Fitting a minibinder to a MarR-type helical domain

How does a small protein cover a surface that is oily in some places and charged in others? The target here, an HTH MarR-type domain-containing protein from Pseudomonadota, has helices lined with leucine, methionine and valine, interrupted by acidic and basic side chains and by loops with exposed backbone. A binder has to bury the nonpolar parts without leaving polar groups short of partners.

The target sequence: MTHIGKEQIEEQKPETPQSEQRSKSIILALRKIMQQMDYHSRRLNKCYGLTVPQIVCLYEIHENGIMTLSSLSKKVYLSMSTLVGVIDRLEEKEFVRRTRDSKDRRIIYIDITEKGNEFVKAAPYLLHNRLHENLQVLSEEEQLTLANSINLLVNLLKDI

The starting binder, 77 residues long: NSEIIKILFGDDDDDFSDEDFKRKPLSKLQEFIGMLSLFMRHLSKNGGEGSDEIIEALAALQDFFEEMAEELEEELQ

Folding the sequences together gives this model.
Amino acid sequence: MTHIGKEQIEEQKPETPQSEQRSKSIILALRKIMQQMDYHSRRLNKCYGLTVPQIVCLYEIHENGIMTLSSLSKKVYLSMSTLVGVIDRLEEKEFVRRTRDSKDRRIIYIDITEKGNEFVKAAPYLLHNRLHENLQVLSEEEQLTLANSINLLVNLLKDI
Amino acid sequence: NSEIIKILFGDDDDDFSDEDFKRKPLSKLQEFIGMLSLFMRHLSKNGGEGSDEIIEALAALQDFFEEMAEELEEELQ
Repeated sequence: MTHIGKEQIEEQKPETPQSEQRSKSIILALRKIMQQMDYHSRRLNKCYGLTVPQIVCLYEIHENGIMTLSSLSKKVYLSMSTLVGVIDRLEEKEFVRRTRDSKDRRIIYIDITEKGNEFVKAAPYLLHNRLHENLQVLSEEEQLTLANSINLLVNLLKDI
Repeated sequence: NSEIIKILFGDDDDDFSDEDFKRKPLSKLQEFIGMLSLFMRHLSKNGGEGSDEIIEALAALQDFFEEMAEELEEELQ
């Protein structure tokens, strides 16, 4: 007998239907983006046996040689706090080593080990990113609009 | 925080379930931070005009997720 009229599920607020529909559409789009990025990160994890931050850091050191922790942070766009944890994990795996500068012990160098170099040489190169190619289809004005939209989204996420 | 995590990552991973690989919310955030790092690094090396604004926007998004990950990490300690 359970006839559920639509009145058991009432609209909560006197917001316009268009505003509610836009909110649902934005949230759904955000979730789709997260799912796509998660899908790609899982493929990288399986291929390399490492997390994505670990992969990016290891390849950067392999490509550039010994680096200071500060310069690495800037090159791979990771905060120092995130980077320290990543380097800890890579050091545990014996892929990198840490040394302090003999003259200025505040400076920490990260160097790739022989094991790390052999790992990178053996791994498939999967760090190509088609995002750059797709962005080149957009005009400069469209790219600016996209950047502004991302910044607006960040502000909305912070206000929740 | 669990509300934001549900919004961003959903309640379950229904079709990509690997018994060796079950992600925790902190792990998912760290992977997303890494994917943003990969995108920005690639744009920095190969981007033209306009990519600086996108890189800055992505960095702001990454900062938000790094703060979330730090908070979650503290709760696990």

All structures and outcomes here come from computation, and none was measured in an experiment. Each design makes one or more swaps in the binder and is compared with the running best, initially the starting sequence.

The first design, I54E, is a far poorer predicted binder. Ile54, in the binder's third helix, rests against the target's Leu135 and Gln143, whereas glutamate only grazes Gln143 and Ala147. The likely cost is trading a nonpolar contact for a charge that has no partner.

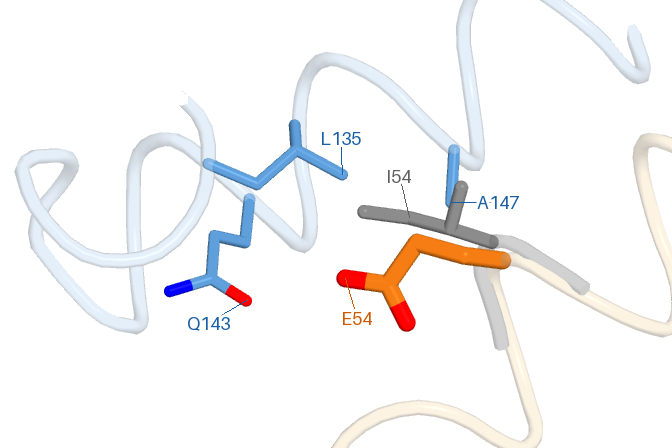
I54E, with the old side chain in gray, the new one in orange and the target's Leu135, Gln143 and Ala147 in blue. Only one of the repeated predictions is pictured each time, with dashes for its possible hydrogen bonds; some don't hold up in repeat predictions, and the text doesn't count them.

With A60G, predicted binding is essentially unchanged. The binder's Ala60 only brushes the target's Asn151 and Val154, and glycine still skims Val154. The missing methyl group apparently contributes little, and the starting sequence stays in place.

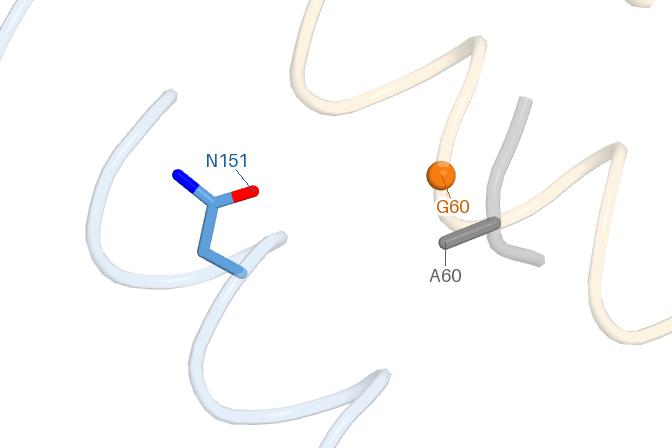
A60G beside the target's Asn151.

S44I + A57H underperforms in silico by a wide margin. Ser44, in the binder's second helix, hydrogen-bonds to the target's Tyr77, while isoleucine has no hydroxyl and makes no lasting contact. On the third helix, histidine keeps alanine's contacts with the target's Ala147 and Ile150 and reaches Asn151. The lost bond, crowding by the ring, or both could be responsible.

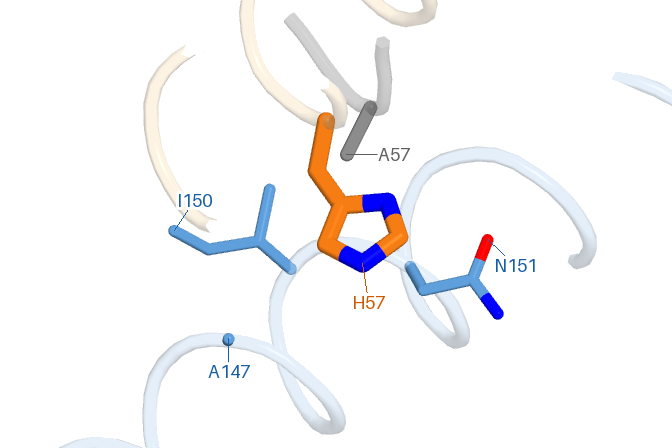
A57H with the target's Ala147, Ile150 and Asn151.

F64L + F65Y is predicted to bind worse. The binder's Phe64 lies across the target's Leu157 and Lys158, and the smaller leucine retains only Leu157. Tyrosine at 65 meets the target's Met34 as phenylalanine did, but brings a hydroxyl to a nonpolar neighbor. Neither swap can be singled out.

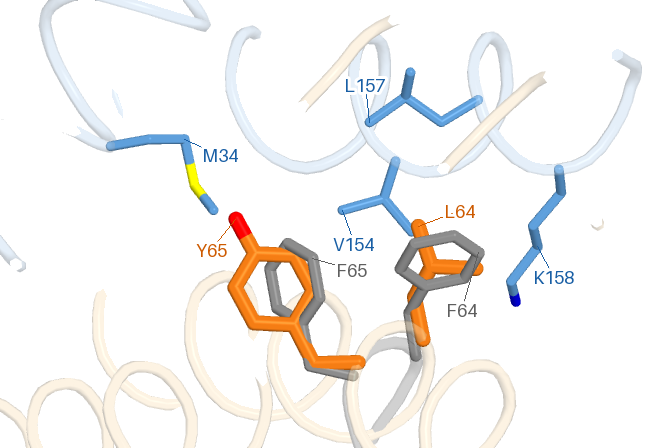
F64L + F65Y with the target's Met34, Val154, Leu157 and Lys158.

L58M performs about the same in silico. Leucine at this third-helix position makes only glancing contact with the target's Ile150, and methionine does likewise with Leu131. One marginal nonpolar contact replaces another, and the swap is not kept.

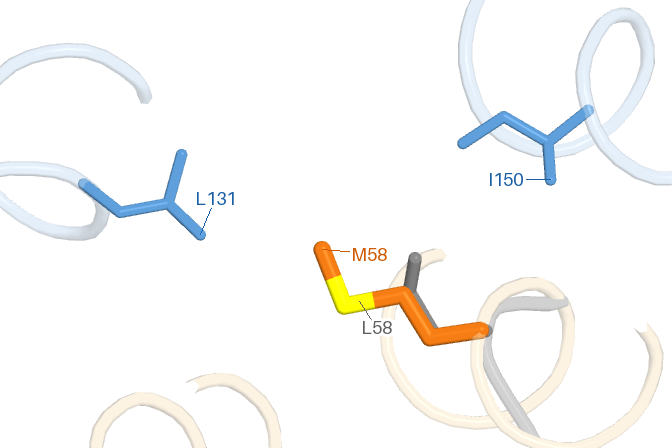
L58M with the target's Leu131 and Ile150.

G34A gives a poorer predicted binder. Gly34, in the binder's second helix, sits just within reach of the target's Val52, Pro53 and Val56. Alanine presses on Val52 and Pro53, but the binder's Glu31 loses its hydrogen bond to the Val52 backbone, and its Leu38 leaves the target's Leu127. Even a methyl group may be enough to wedge this close approach apart.

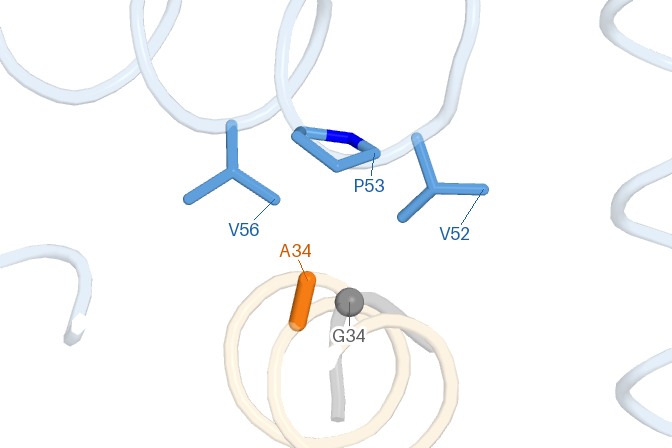
G34A facing the target's Val52, Pro53 and Val56.

Next is R23Y, which underperforms in silico. The binder's Arg23, early in the second helix, forms a salt bridge with the target's Asp38 and hydrogen bonds with Ser41 and Asn45, although it also lies near the like-charged Arg42. Tyrosine holds no stable contact. A long, positive hydrogen-bond donor seems to suit this polar patch better than a neutral ring.

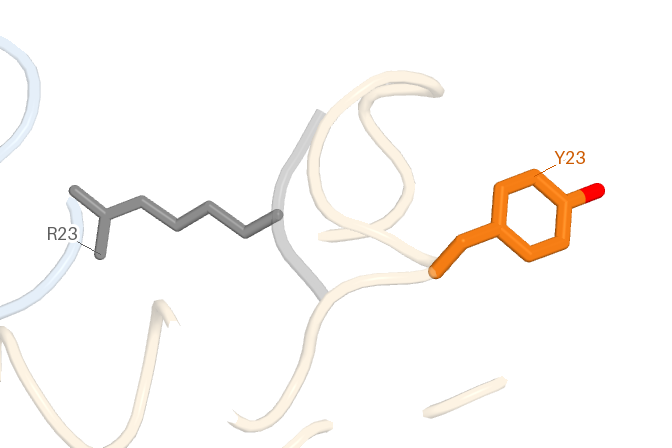
R23Y, with the old binder laid onto the new pose and no target residue close enough to draw.

R23W + F64Q is predicted to bind worse. Tryptophan, like tyrosine, gives up the arginine's polar network and finds nothing to replace it. Glutamine at 64 still reaches the target's Leu157 and Lys158, but offers them an amide in place of a nonpolar face. The result fits the previous one, though the share owed to each swap is unknown.

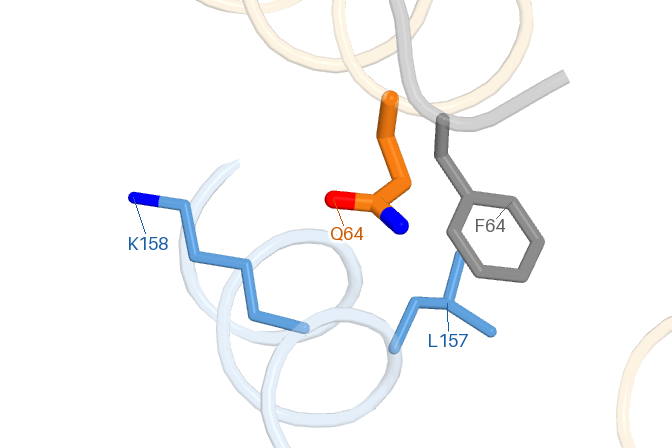
F64Q with the target's Leu157 and Lys158.

A57W is a much poorer predicted binder. The binder's Ala57 nestles against the target's Ala147 and Ile150, and with tryptophan the complex cannot be modelled reliably, so there are no new contacts to interpret. The simplest inference is that a large ring does not fit between these helices, which would also fit the earlier histidine design.

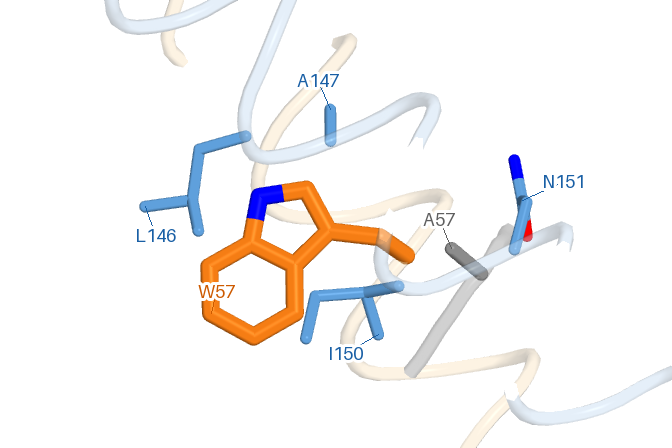
A57W with the target's Leu146, Ala147, Ile150 and Asn151.

For M35R, the prediction is worse binding. Met35, in the binder's second helix, lies among the target's Met37, Ser41 and Val52. Arginine keeps Met37 and hydrogen-bonds to His40, but loses Ser41 and Val52, while the binder's Arg23 loses its salt bridge. The new bond probably does not repay putting a charge into a partly nonpolar hollow.

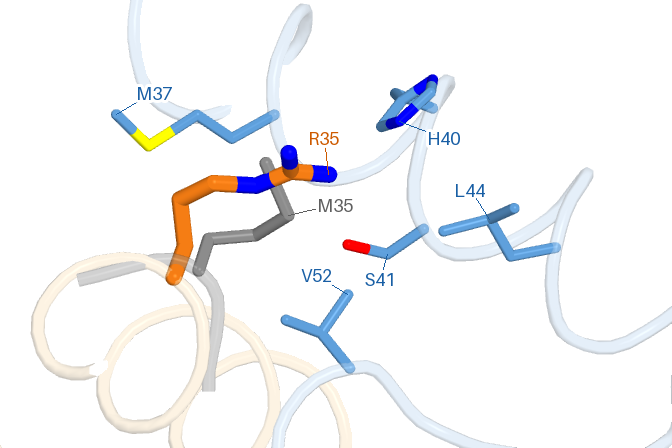
M35R among the target's Met37, His40, Ser41, Leu44 and Val52.

E70D makes no real difference in silico. Glu70, far along the binder's third helix, hardly reaches the target's Ser81, and the shorter aspartate has no consistent contact. This looks like a position at the rim of the interface. The starting sequence remains the running best.

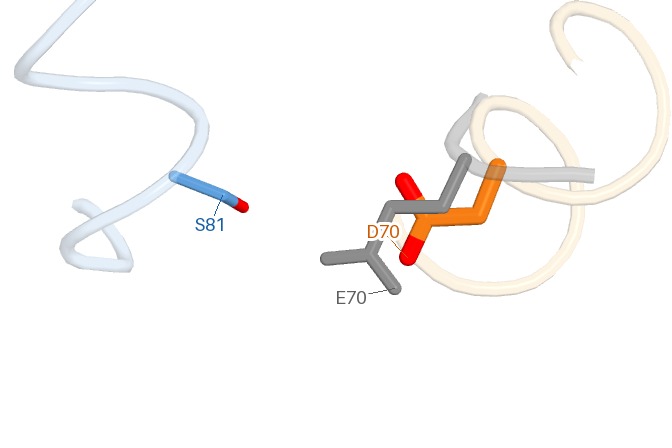
E70D near the target's Ser81.

F16W + E31W is predicted to bind much worse. Phe16, in a binder loop, only grazes the target's Arg42, and tryptophan there makes no steady contact. The binder's Glu31 lies against the target's Thr51 and Val52 and hydrogen-bonds to the Val52 backbone. Its replacement lies instead on Asp38, Ser41 and Arg42, and the binder's Arg23 loses its salt bridge. Position 31 is the likelier cause, but the swaps were not tested separately.

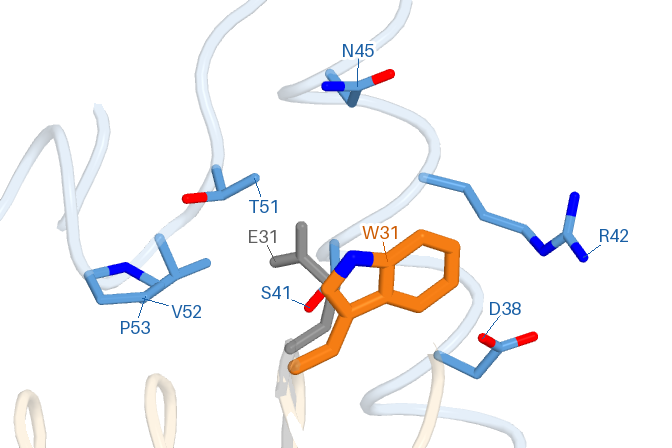
E31W with the target's Asp38, Ser41, Arg42, Asn45, Thr51, Val52 and Pro53.

L38K + F64S underperforms heavily in silico. The binder's Leu38 had rested on the target's Val56 and Leu127, and its Phe64 on Leu157 and Lys158. No trustworthy arrangement emerges for the new complex. Putting a charge at one nonpolar contact and a small polar group at another plausibly weakens both.

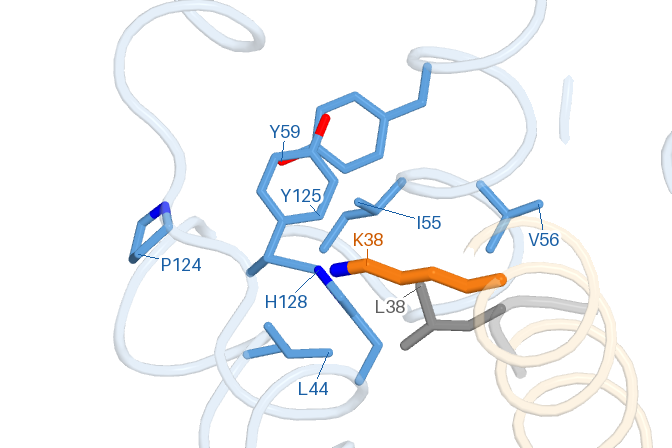
L38K with the target's Leu44, Ile55, Val56, Tyr59, Pro124, Tyr125 and His128.

S51A is a better predicted binder and becomes the running best. Both serine and alanine at this position, early in the binder's third helix, only skim the target's Gln143, so the contacts do not explain the gain. Alanine's stronger preference for helices might steady the binder itself.

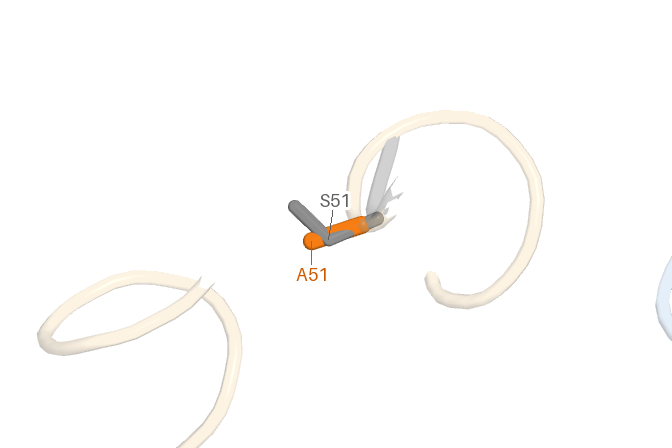
S51A, with no target residue close enough to draw.

Built on that sequence, I4E + L8F is a far poorer predicted binder. In the binder's first helix, Ile4 leans on the target's Ile160, which glutamate scarcely reaches. Phenylalanine at 8 keeps leucine's contacts with the target's Leu30 and Met34 and adds Leu157. The extra contact does not rescue the pair, and either the charge or the added bulk may be at fault.

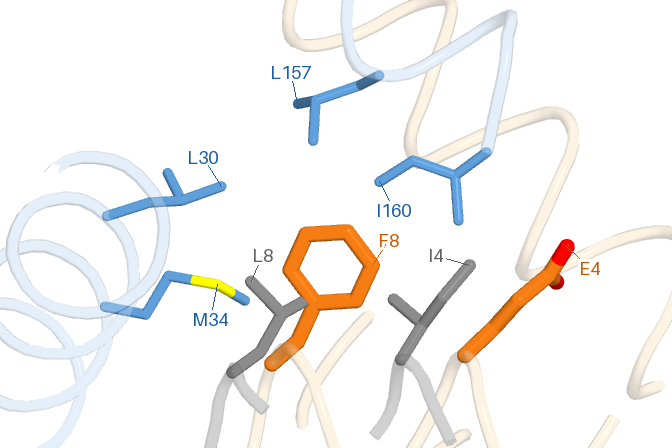
I4E + L8F with the target's Leu30, Met34, Leu157 and Ile160.

E66I leaves predicted binding about level. Glu66, in the binder's third helix, hydrogen-bonds to the side chain and backbone of the target's Ser79. Isoleucine gives up those bonds and settles against Tyr77, so the polar loss and nonpolar gain may roughly cancel. Glutamate is retained.

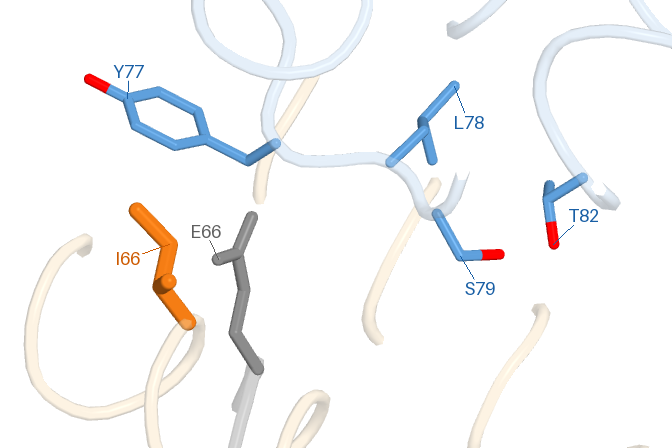
E66I with the target's Tyr77, Leu78, Ser79 and Thr82.

M35I + L38W outperforms the running best in silico and takes its place. Isoleucine at 35 preserves methionine's contacts with the target's Met37, His40, Ser41 and Val52. At 38, where leucine rested on the target's Val56, tryptophan spreads across His40, Leu44, Leu127 and Asn129 and hydrogen-bonds to the Leu127 backbone. An indole offers both a broad face and an NH donor, which could explain the gain, although neither swap was tested alone. The binder's Arg23 loses its salt bridge here, so that bond is evidently dispensable in this setting.

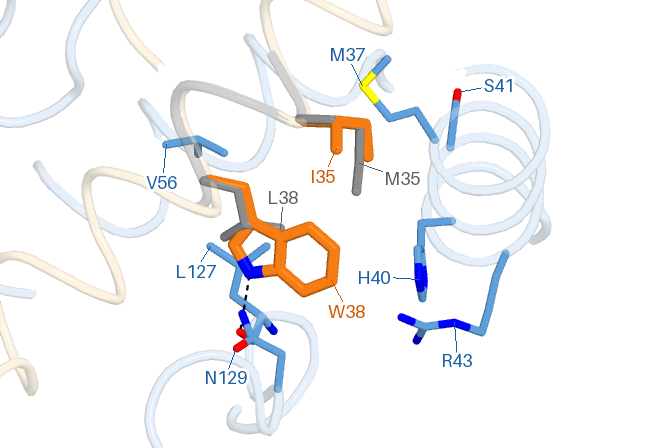
M35I + L38W with the target's Met37, His40, Ser41, Arg43, Val56, Leu127 and Asn129.

I4L + E31N is predicted to bind worse than this new running best. Leucine at 4, like isoleucine, only brushes the target's Leu157 and Ile160. Asparagine at 31 keeps the bond to the target's Val52 backbone and adds one to Asn45, but loses Thr51, while the binder's His42 loses its bond to the target's Asn129. Those losses may outweigh the new bond, though the contacts give no clear verdict.

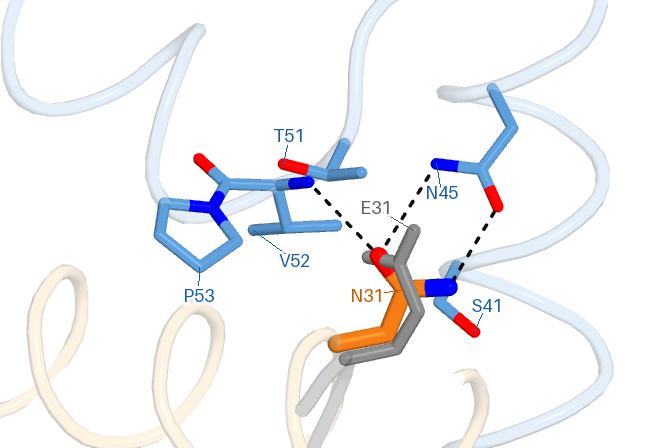
E31N with the target's Ser41, Asn45, Thr51, Val52 and Pro53.

The best design overall carries S51A + M35I + L38W. It is a far better predicted binder than the starting sequence, and its interface is modelled with confidence.

Its sequence: NSEIIKILFGDDDDDFSDEDFKRKPLSKLQEFIGILSWFMRHLSKNGGEGADEIIEALAALQDFFEEMAEELEEELQ

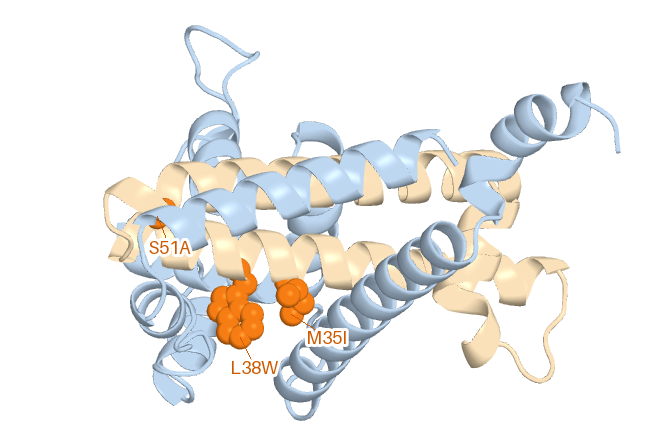
The final complex, with the target in pale blue, the binder in pale orange and the side chains that differ from the start as orange spheres.

For this target, the predictions favor nonpolar side chains matched in size to their surroundings. In the binder's second helix, that means an uncharged residue such as Ile35 against the target's Met37 and Val52, together with Trp38 reaching Leu44 and the Leu127 loop. In the third helix, the binder's Ile54 covers the target's Leu135, and Ala51 helps for reasons the contacts do not reveal. The binder's Leu8 and Phe64 cover nonpolar patches around the target's Met34 and Leu157, though they were only changed alongside other positions. The close approaches at the binder's Gly34 and Ala57 favor staying small.

Polar groups are favored where they have partners. The binder's Glu31 bonds to the target's Val52 backbone, and its Ser44 to Tyr77. Its Arg41 and Lys45, never varied, pair with the target's Glu60 and Glu63. Binder positions 58, 60, 66 and 70 tolerate the swaps tried. The predictions argue against charge at binder positions 35 and 54, added bulk at 34 and 57, and aromatic rings at 23, and they give no reason to assume that an extra contact makes a better design.